# Reshaping a minibinder against a PLD phosphodiesterase domain protein

Our target is a PLD phosphodiesterase domain-containing protein from Bacillota, possibly just one domain of it. The site spans strands, loops and a helix, mixing hydrophobic side chains with polar and acidic ones.

Here is the target: MKEKGESIAEESVNSIFDKDNFFSVYSNDVMNAAREILIVSPFITRKRTLQMMKYLTVALENKVRVIVVTRPGEDFKEKDRSRIQETVDIMKNAGISIIFKSQIHQKYAVIDQRLVRYGSINLLSFGNAEESIMRLDSLNIASELTCSIENM

And here is our starting minibinder, 80 residues long: MRRTYLLVRLPGVRSRIVIEAESDLSAEEIIEALKAHGFEEAERISERTAEALIRAGMAIRYRLPPRQVRRLVRSARRRQ

Co-folded model of the target and the binder:
Amino acid sequence: MKEKGESIAEESVNSIFDKDNFFSVYSNDVMNAAREILIVSPFITRKRTLQMMKYLTVALENKVRVIVVTRPGEDFKEKDRSRIQETVDIMKNAGISIIFKSQIHQKYAVIDQRLVRYGSINLLSFGNAEESIMRLDSLNIASELTCSIENM
Amino acid sequence: MRRTYLLVRLPGVRSRIVIEAESDLSAEEIIEALKAHGFEEAERISERTAEALIRAGMAIRYRLPPRQVRRLVRSARRRQ
Repeated sequence: MKEKGESIAEESVNSIFDKDNFFSVYSNDVMNAAREILIVSPFITRKRTLQMMKYLTVALENKVRVIVVTRPGEDFKEKDRSRIQETVDIMKNAGISIIFKSQIHQKYAVIDQRLVRYGSINLLSFGNAEESIMRLDSLNIASELTCSIENM
Repeated sequence: MRRTYLLVRLPGVRSRIVIEAESDLSAEEIIEALKAHGFEEAERISERTAEALIRAGMAIRYRLPPRQVRRLVRSARRRQ
């Protein structure tokens, strides 16, 4: 039962995920967005970004506003800047709004101003370390995180 | 298996979270793991304090069953 399969996620609404199981829930949250997706990812890589673009494109086609906040190329070594810019250009060409903020360290997403993914996993980057991410359903925390990044 | 109550905040967020962690691990181990994951303000509180904060609307409840606590701690140790 599709409704029951999704609603078993009631225990997973506020859950901790690791690199091995977070992506399926995260991609589903992205595809179910109705209004807005805010992603704060200090680092981006082409591979993870392309992986997410499959789902972000669906959201964009449904007229969901997608905003990515990431570090500008100047925060990185010269050898990495063109690769980062290429990845930014992929997102811009798809209709994603890019905001550069130097030296950000937090990693989170806010979906529809209520559903929060917060933790040590960059949402647009792969890493080798074992990391985890919390999934929170909180209007207050979502609002504060959105306002926090807007006021930086 | 015991239940530990931890009061935490995300950086730059005023809203507080009461984490109810069910685990055989010590509160100190869980606090260290939370700090490694970006919670810079983590402290153990009593059940009575936790329930009062939640009832007053001053914190949200975030329950972690044993599997998720183990996942949290395992992930934190690998970051080090």

Every structure, and every gain, loss or tie in binding, is a computed estimate rather than a measurement. Each mutant is built on and compared with the best design so far, which we'll call the working design.

## L10D, L72R and S75P

We begin with binder Leu10, which rests on target Tyr118, and Leu72, on target Ile16. Binder Ser75 hydrogen-bonds to the target backbone at Glu131 and Ser132. The predicted effect of L10D, L72R and S75P: a large impairment.

No reliable bound arrangement emerges. Charges at hydrophobic contacts and a proline in a helix could each be responsible.

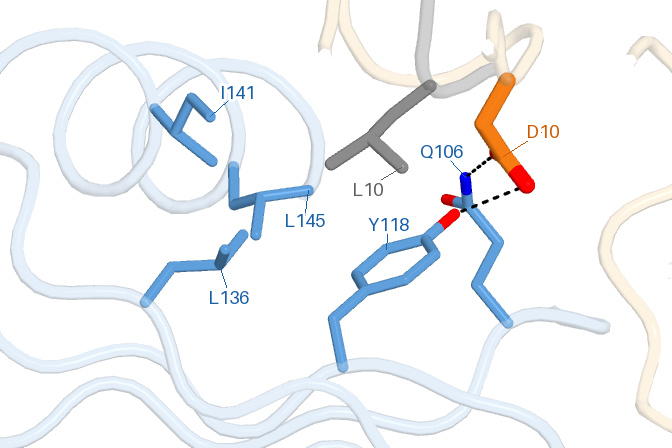
L10D near target Tyr118, Leu136 and Ile141, with the old side chain gray, the new one orange and target residues blue. In every panel, a dashed line is a polar contact in that particular model; some don't hold up in repeat predictions, and the text doesn't count them.

## L10I

Now L10I alone alters the side chain facing target Tyr118. Its predicted affinity, set against the working design, comes out about even.

Isoleucine keeps that contact, suggesting either hydrophobic shape will serve. Leucine stays.

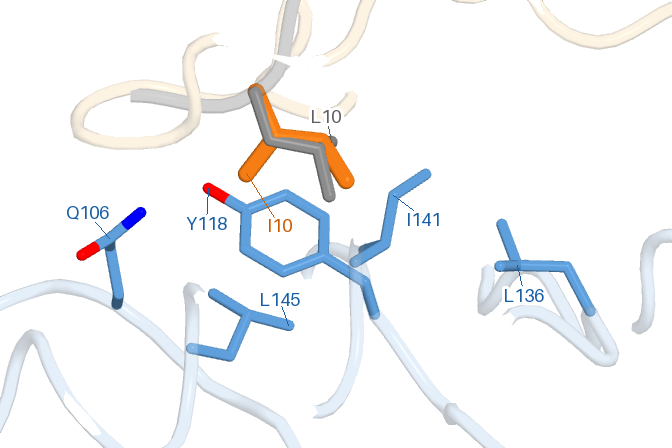
L10I near target Tyr118, Leu136 and Ile141.

## Y62I

Tyr62, on the binder's third strand, lies against target Asn14, Ser15, Met134 and Leu136 and hydrogen-bonds to the target backbone. We substitute Y62I. The computed outcome for binding is a large improvement.

Isoleucine gives up the hydrogen bonds, keeps the packing and adds target Ile16. A compact, branched side chain probably fits this largely hydrophobic patch better, and it suits a strand. We carry Y62I forward.

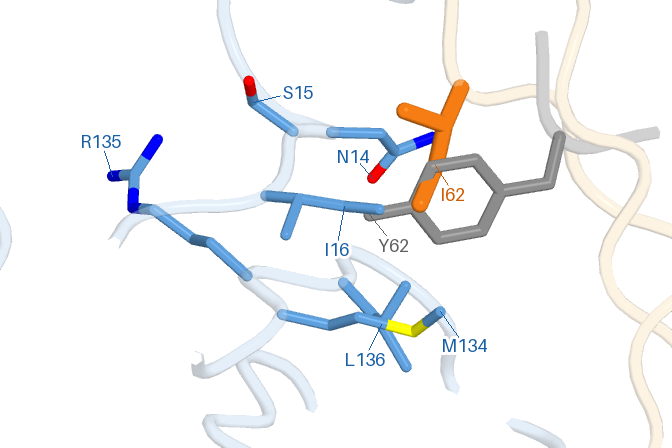
Y62I among target Asn14, Ile16, Met134 and Leu136.

## R78Y

Arg78, on the binder's third helix, forms a salt bridge with target Glu130. With R78Y, modelled binding comes out about equal to the working design.

Tyrosine only grazes that glutamate, so the bridge seems to be worth little. We keep arginine.

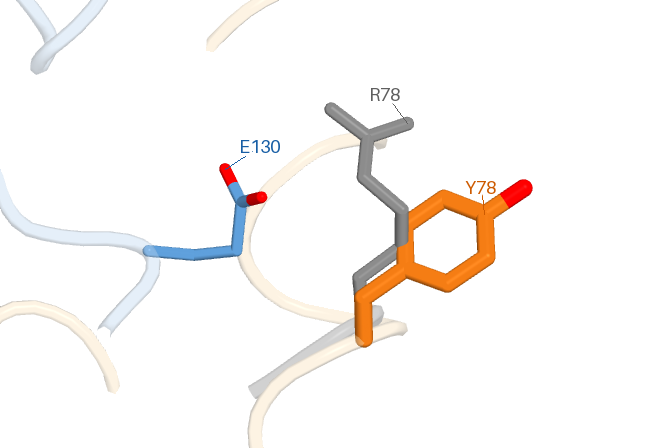
R78Y beside target Glu130.

## I17V and R63E

In the binder's strands, Ile17 touches target Met134 and Leu136, while Arg63 has no lasting partner. Given I17V and R63E, we would expect binding that is essentially unaltered.

Valine reaches both target residues, which may explain the tolerance. Neither substitution is adopted here.

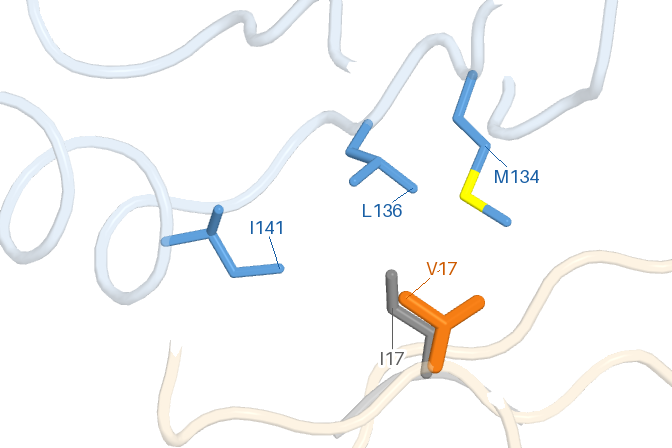
I17V near target Met134, Leu136 and Ile141.

## S15Q and I60F

The binder's own Ser15, in a loop, hydrogen-bonds to target Glu144, and its Ile60 meets target Leu136, Ser138 and Ile141. As for S15Q with I60F, predicted binding suffers badly.

Glutamine's side chain bonds to target Asn140 instead, and phenylalanine trades the hydrophobic partners for target Asn14 and Asp137. Either larger residue may fit poorly.

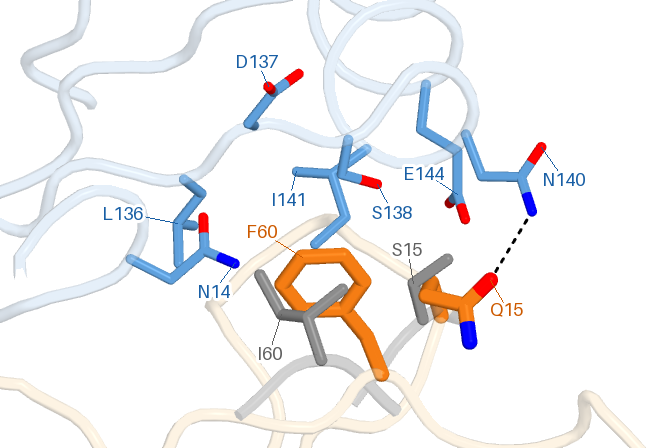
S15Q and I60F near target Asn14, Asp137, Asn140 and Glu144.

## V13L, L64K and L72G

Binder Val13 sits against Ile141, Glu144 and Leu145 of the target helix. Binder Leu64 contacts target Ile16, which Leu72 now only brushes. The forecast for V13L, L64K and L72G: probably a wash.

The binder shifts. Its Leu13 loses target Ile141, lysine still reaches Ile16, and glycine makes no lasting contact. New contacts around target Ile121 to Leu123 may compensate. The working design stands.

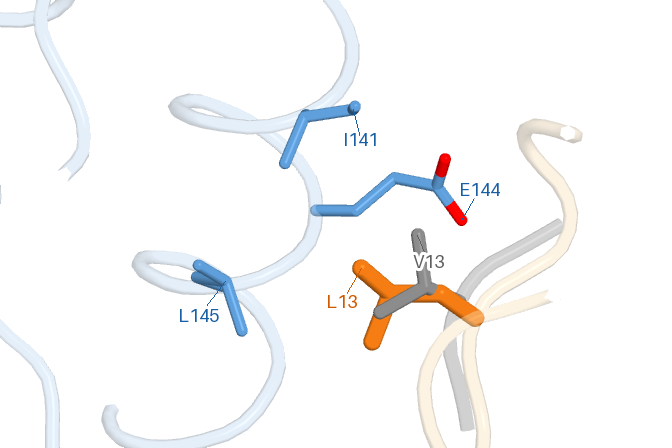
V13L beside target Ile141, Glu144 and Leu145.

## S15T, I19V and R63E

Binder Ser15 touches target Ile141 and bonds to Glu144. Binder Ile19 skims target Ile16 and Met134, and Arg63 has no regular partner. The computed affinity of the S15T, I19V, R63E mutant comes out ahead.

Threonine keeps serine's hydrogen bonds and also rests on target Asn140, while valine sits clear and glutamate grazes target Asn14. Threonine's extra methyl is a plausible contributor, but we can't separate the three. All are carried forward.

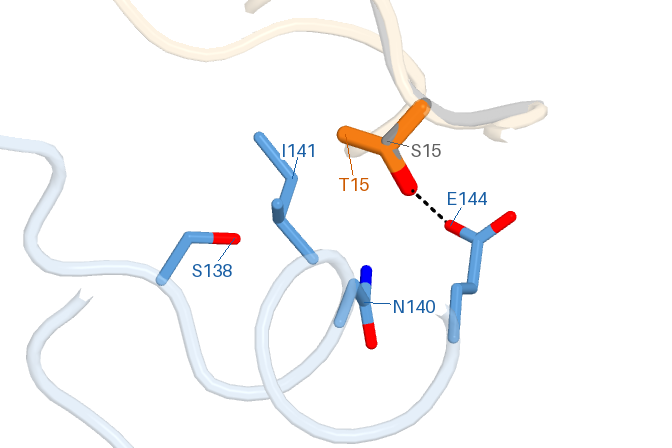
S15T near target Asn140, Ile141 and Glu144.

## R74E

Arg74, on the binder's third helix, makes no sustained target contact. We reverse its charge with R74E. The predicted outcome is no real change.

Glutamate is equally unengaged, presumably why charge matters little here. Arginine stays.

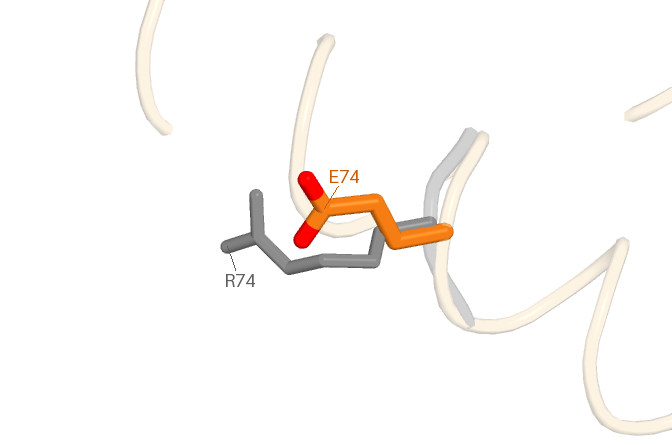
R74E, with no target residue close enough to draw.

## V8A, G12A and F39V

Binder Val8 brushes target Met134, binder Gly12 brushes target Glu144, and binder Phe39 lies against target Gly119 and Met134. With V8A, G12A and F39V, modelled binding comes out far weaker.

The binder's Ala8 loses contact, Ala12 makes only glancing ones, and Val39 scarcely reaches the methionine. Reduced hydrophobic cover may be the cost, though losing glycine could also strain the loop.

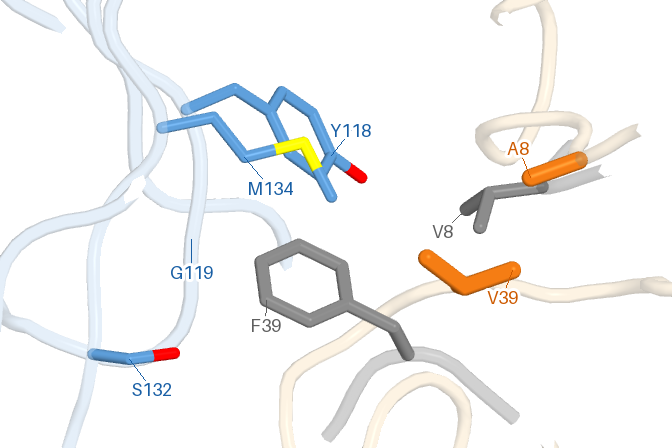
F39V and V8A near target Gly119 and Met134.

## R14Q

Binder Arg14 holds target Glu144 through a backbone hydrogen bond and a salt bridge. Given R14Q, binding is expected to stay much the same.

Only the backbone bond survives, so the charge appears dispensable. We retain arginine.

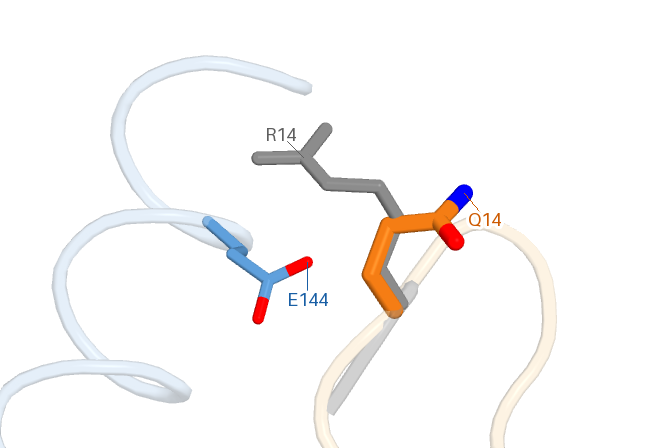
R14Q beside target Glu144.

## R61Y

Arg61, on the binder's third strand, makes a backbone hydrogen bond to target Asn14. When it comes to R61Y, computed binding suffers greatly.

Tyrosine finds no lasting partner, the bond disappears and the binder shifts. Perhaps the ring disturbs how this strand seats.

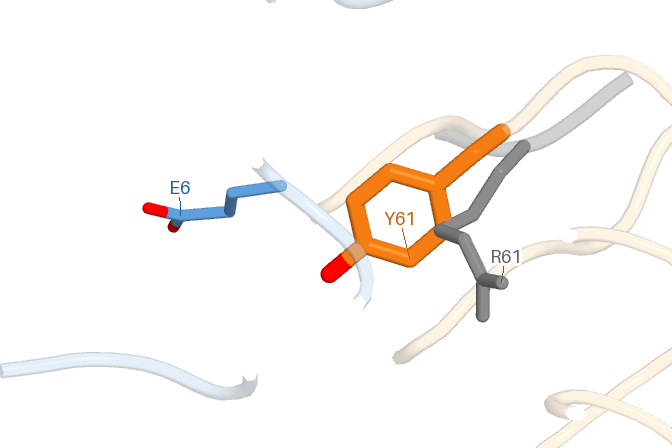
R61Y with target Glu6.

## L64W and R71L

Binder Leu64 touches target Ile16, and binder Arg71 forms a salt bridge with target Asp18. The prediction for L64W with R71L: a large impairment.

Tryptophan keeps its contact, but leucine makes none. The binder moves, and its Ile17 leaves target Met134 and Leu136. Added bulk, the missing bridge or both could be at fault.

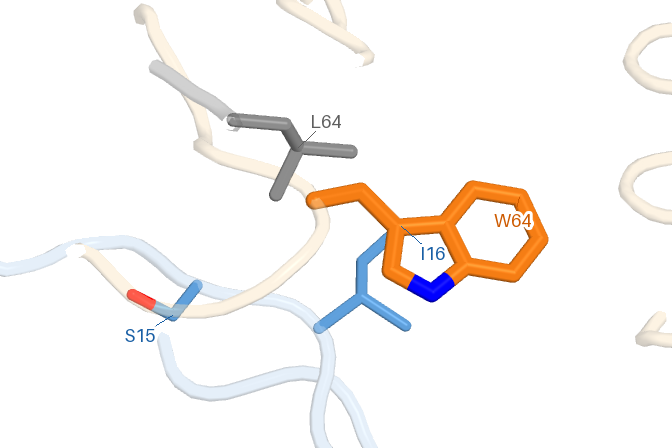
L64W near target Ser15 and Ile16.

## I62P

Binder Ile62 spans target Asn14, Ser15, Ile16, Met134 and Leu136. The modelled affinity of the I62P mutant comes out far behind.

Proline retains only target Asn14 and Leu136, and neighboring binder Arg61 loses its backbone bond. Proline probably both underfills the patch and distorts the strand.

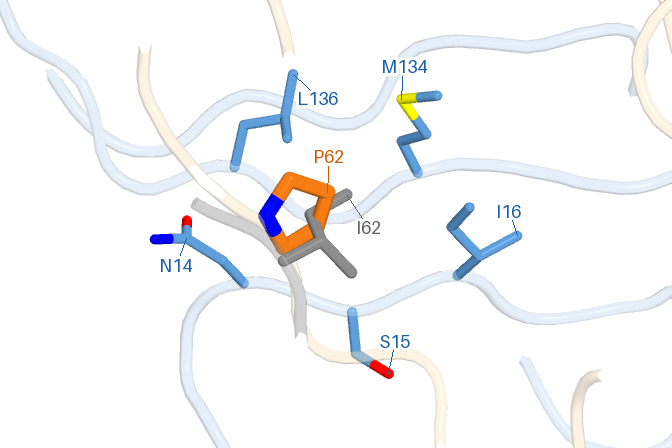
I62P among target Asn14, Ile16, Met134 and Leu136.

## F39Y and I60A

Binder Phe39 meets target Gly119 and Met134, while binder Ile60 meets target Leu136, Ser138 and Ile141. We make F39Y and I60A. The predicted outcome for binding is an improvement.

Tyrosine bridges target Ile16 and Met134, and alanine only skims the surface. Binder Glu63 gains backbone hydrogen bonds to target Asn14 and Ser15 as Arg61 loses its own. The ring may sit better, or alanine may let the strand settle. We carry both forward.

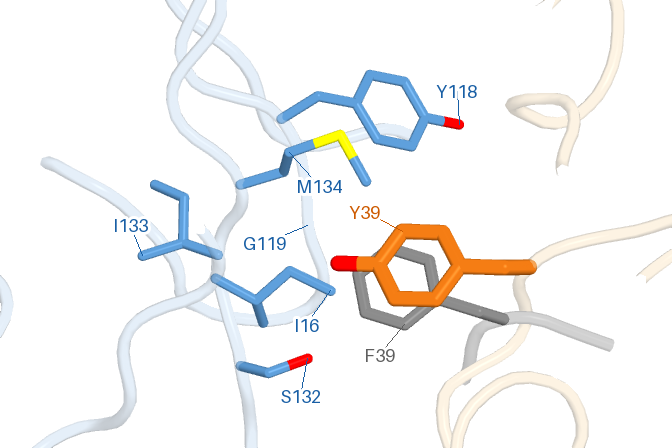
F39Y near target Ile16, Gly119 and Met134.

## H37M and R78Y

His37, on the binder's first helix, hydrogen-bonds to target Ser132, and binder Arg78 leans on target Glu130. With H37M and R78Y, computed binding comes out about equal.

Methionine touches target Glu131, and the new tyrosine keeps Glu130. Binder Tyr39 now bonds to target Ser132, possibly standing in for histidine. Neither substitution is kept.

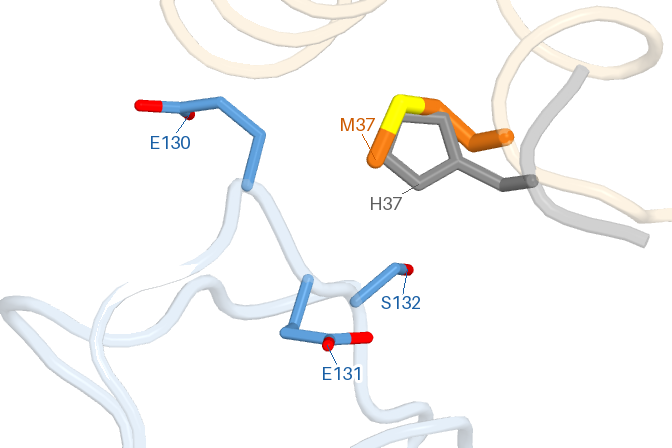
H37M near target Glu130, Glu131 and Ser132.

## I62E and R79H

Binder Ile62 covers the patch around target Ile16 and Met134, and binder Arg79 bonds to the backbone of target Glu130. Given I62E and R79H, we would expect sharply diminished binding.

Glutamate loses target Asn14, Ser15 and Ile16, and histidine bonds to target Glu131. The binder shifts, breaking its Glu63 backbone bonds. Charge on a hydrophobic patch is a likely cause, though histidine may contribute.

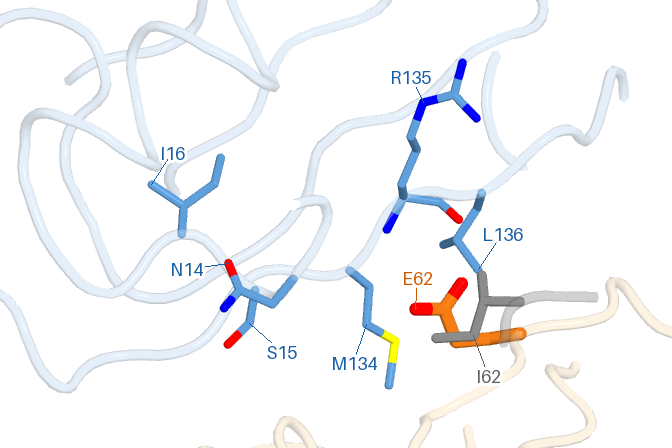
I62E among target Ile16, Met134 and Leu136.

## L10Q and R78V

Binder Leu10 now lies on target Tyr118 and Met134, and binder Arg78 on target Glu130. In the case of L10Q with R78V, predicted binding suffers heavily.

Valine keeps its contact, but glutamine loses the methionine, and binder Val13 slips off target Glu144 and Leu145. Since position 78 tolerates tyrosine, suspicion falls on the polar glutamine, without proof.

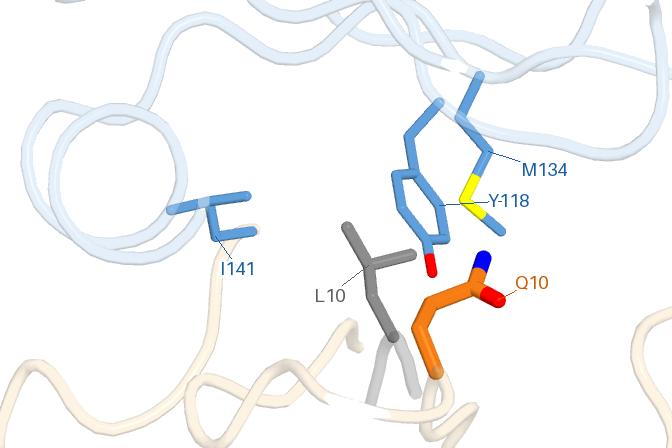
L10Q near target Tyr118, Met134 and Ile141.

## I62W and L64H

Binder Ile62 and Leu64 both press on target Ile16, with Ile62 also covering the surrounding patch. The estimate for I62W with L64H: a large impairment.

Tryptophan keeps isoleucine's partners and adds a hydrogen bond to the backbone of target Asn14. However, histidine hardly reaches target Ile16, and binder Glu63 loses its backbone bonds. The big ring may prop the strand away, or histidine may pack too weakly.

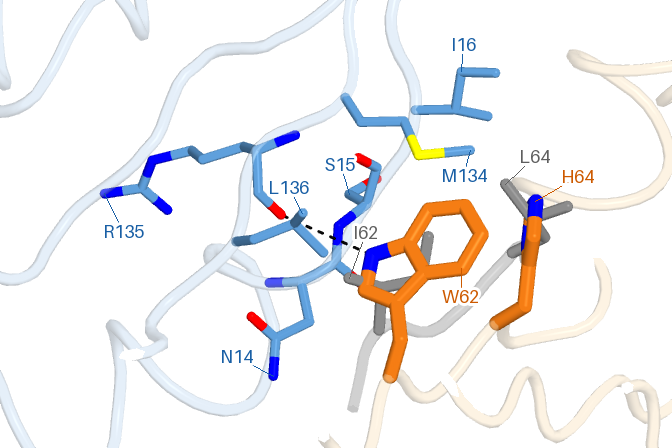
I62W and L64H near target Asn14, Ile16 and Met134.

## What this target wants

The best design overall carries S15T, I19V, F39Y, I60A, Y62I and R63E. It is predicted to bind far better than the start, with a confidently modelled interface.

Its sequence is: MRRTYLLVRLPGVRTRIVVEAESDLSAEEIIEALKAHGYEEAERISERTAEALIRAGMAARIELPPRQVRRLVRSARRRQ

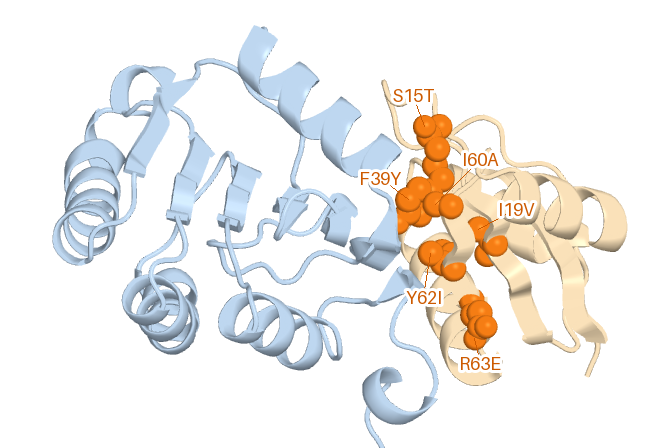
The final complex, with the target pale blue, the binder pale orange and side chains that differ from the start as orange spheres.

Above all, the predictions favor well-fitted hydrophobic cover over target Ile16, Met134 and Leu136. Isoleucine at binder position 62 is the clearest case, being the only gain traced to a single substitution. Around it, they favor an aromatic ring at binder position 39 and aliphatic residues at 10, 17 and 64, with position 10 facing target Tyr118.

Along the target helix, the favored binder has hydrophobic Val13 and a small hydroxyl side chain at 15 to bond with target Glu144. It also has a small residue at 60, backbone bonds from 63 to target Asn14 and Ser15, and Arg71 paired with target Asp18, though the evidence for all these comes from combined substitutions. The salt bridges from binder positions 14 and 78 appear optional.

The predictions steer us away from proline at binder position 62 and tyrosine at 61. More tentatively, they disfavor charge at 62, bulky rings along that strand, polar residues at 10 and a small side chain at 39.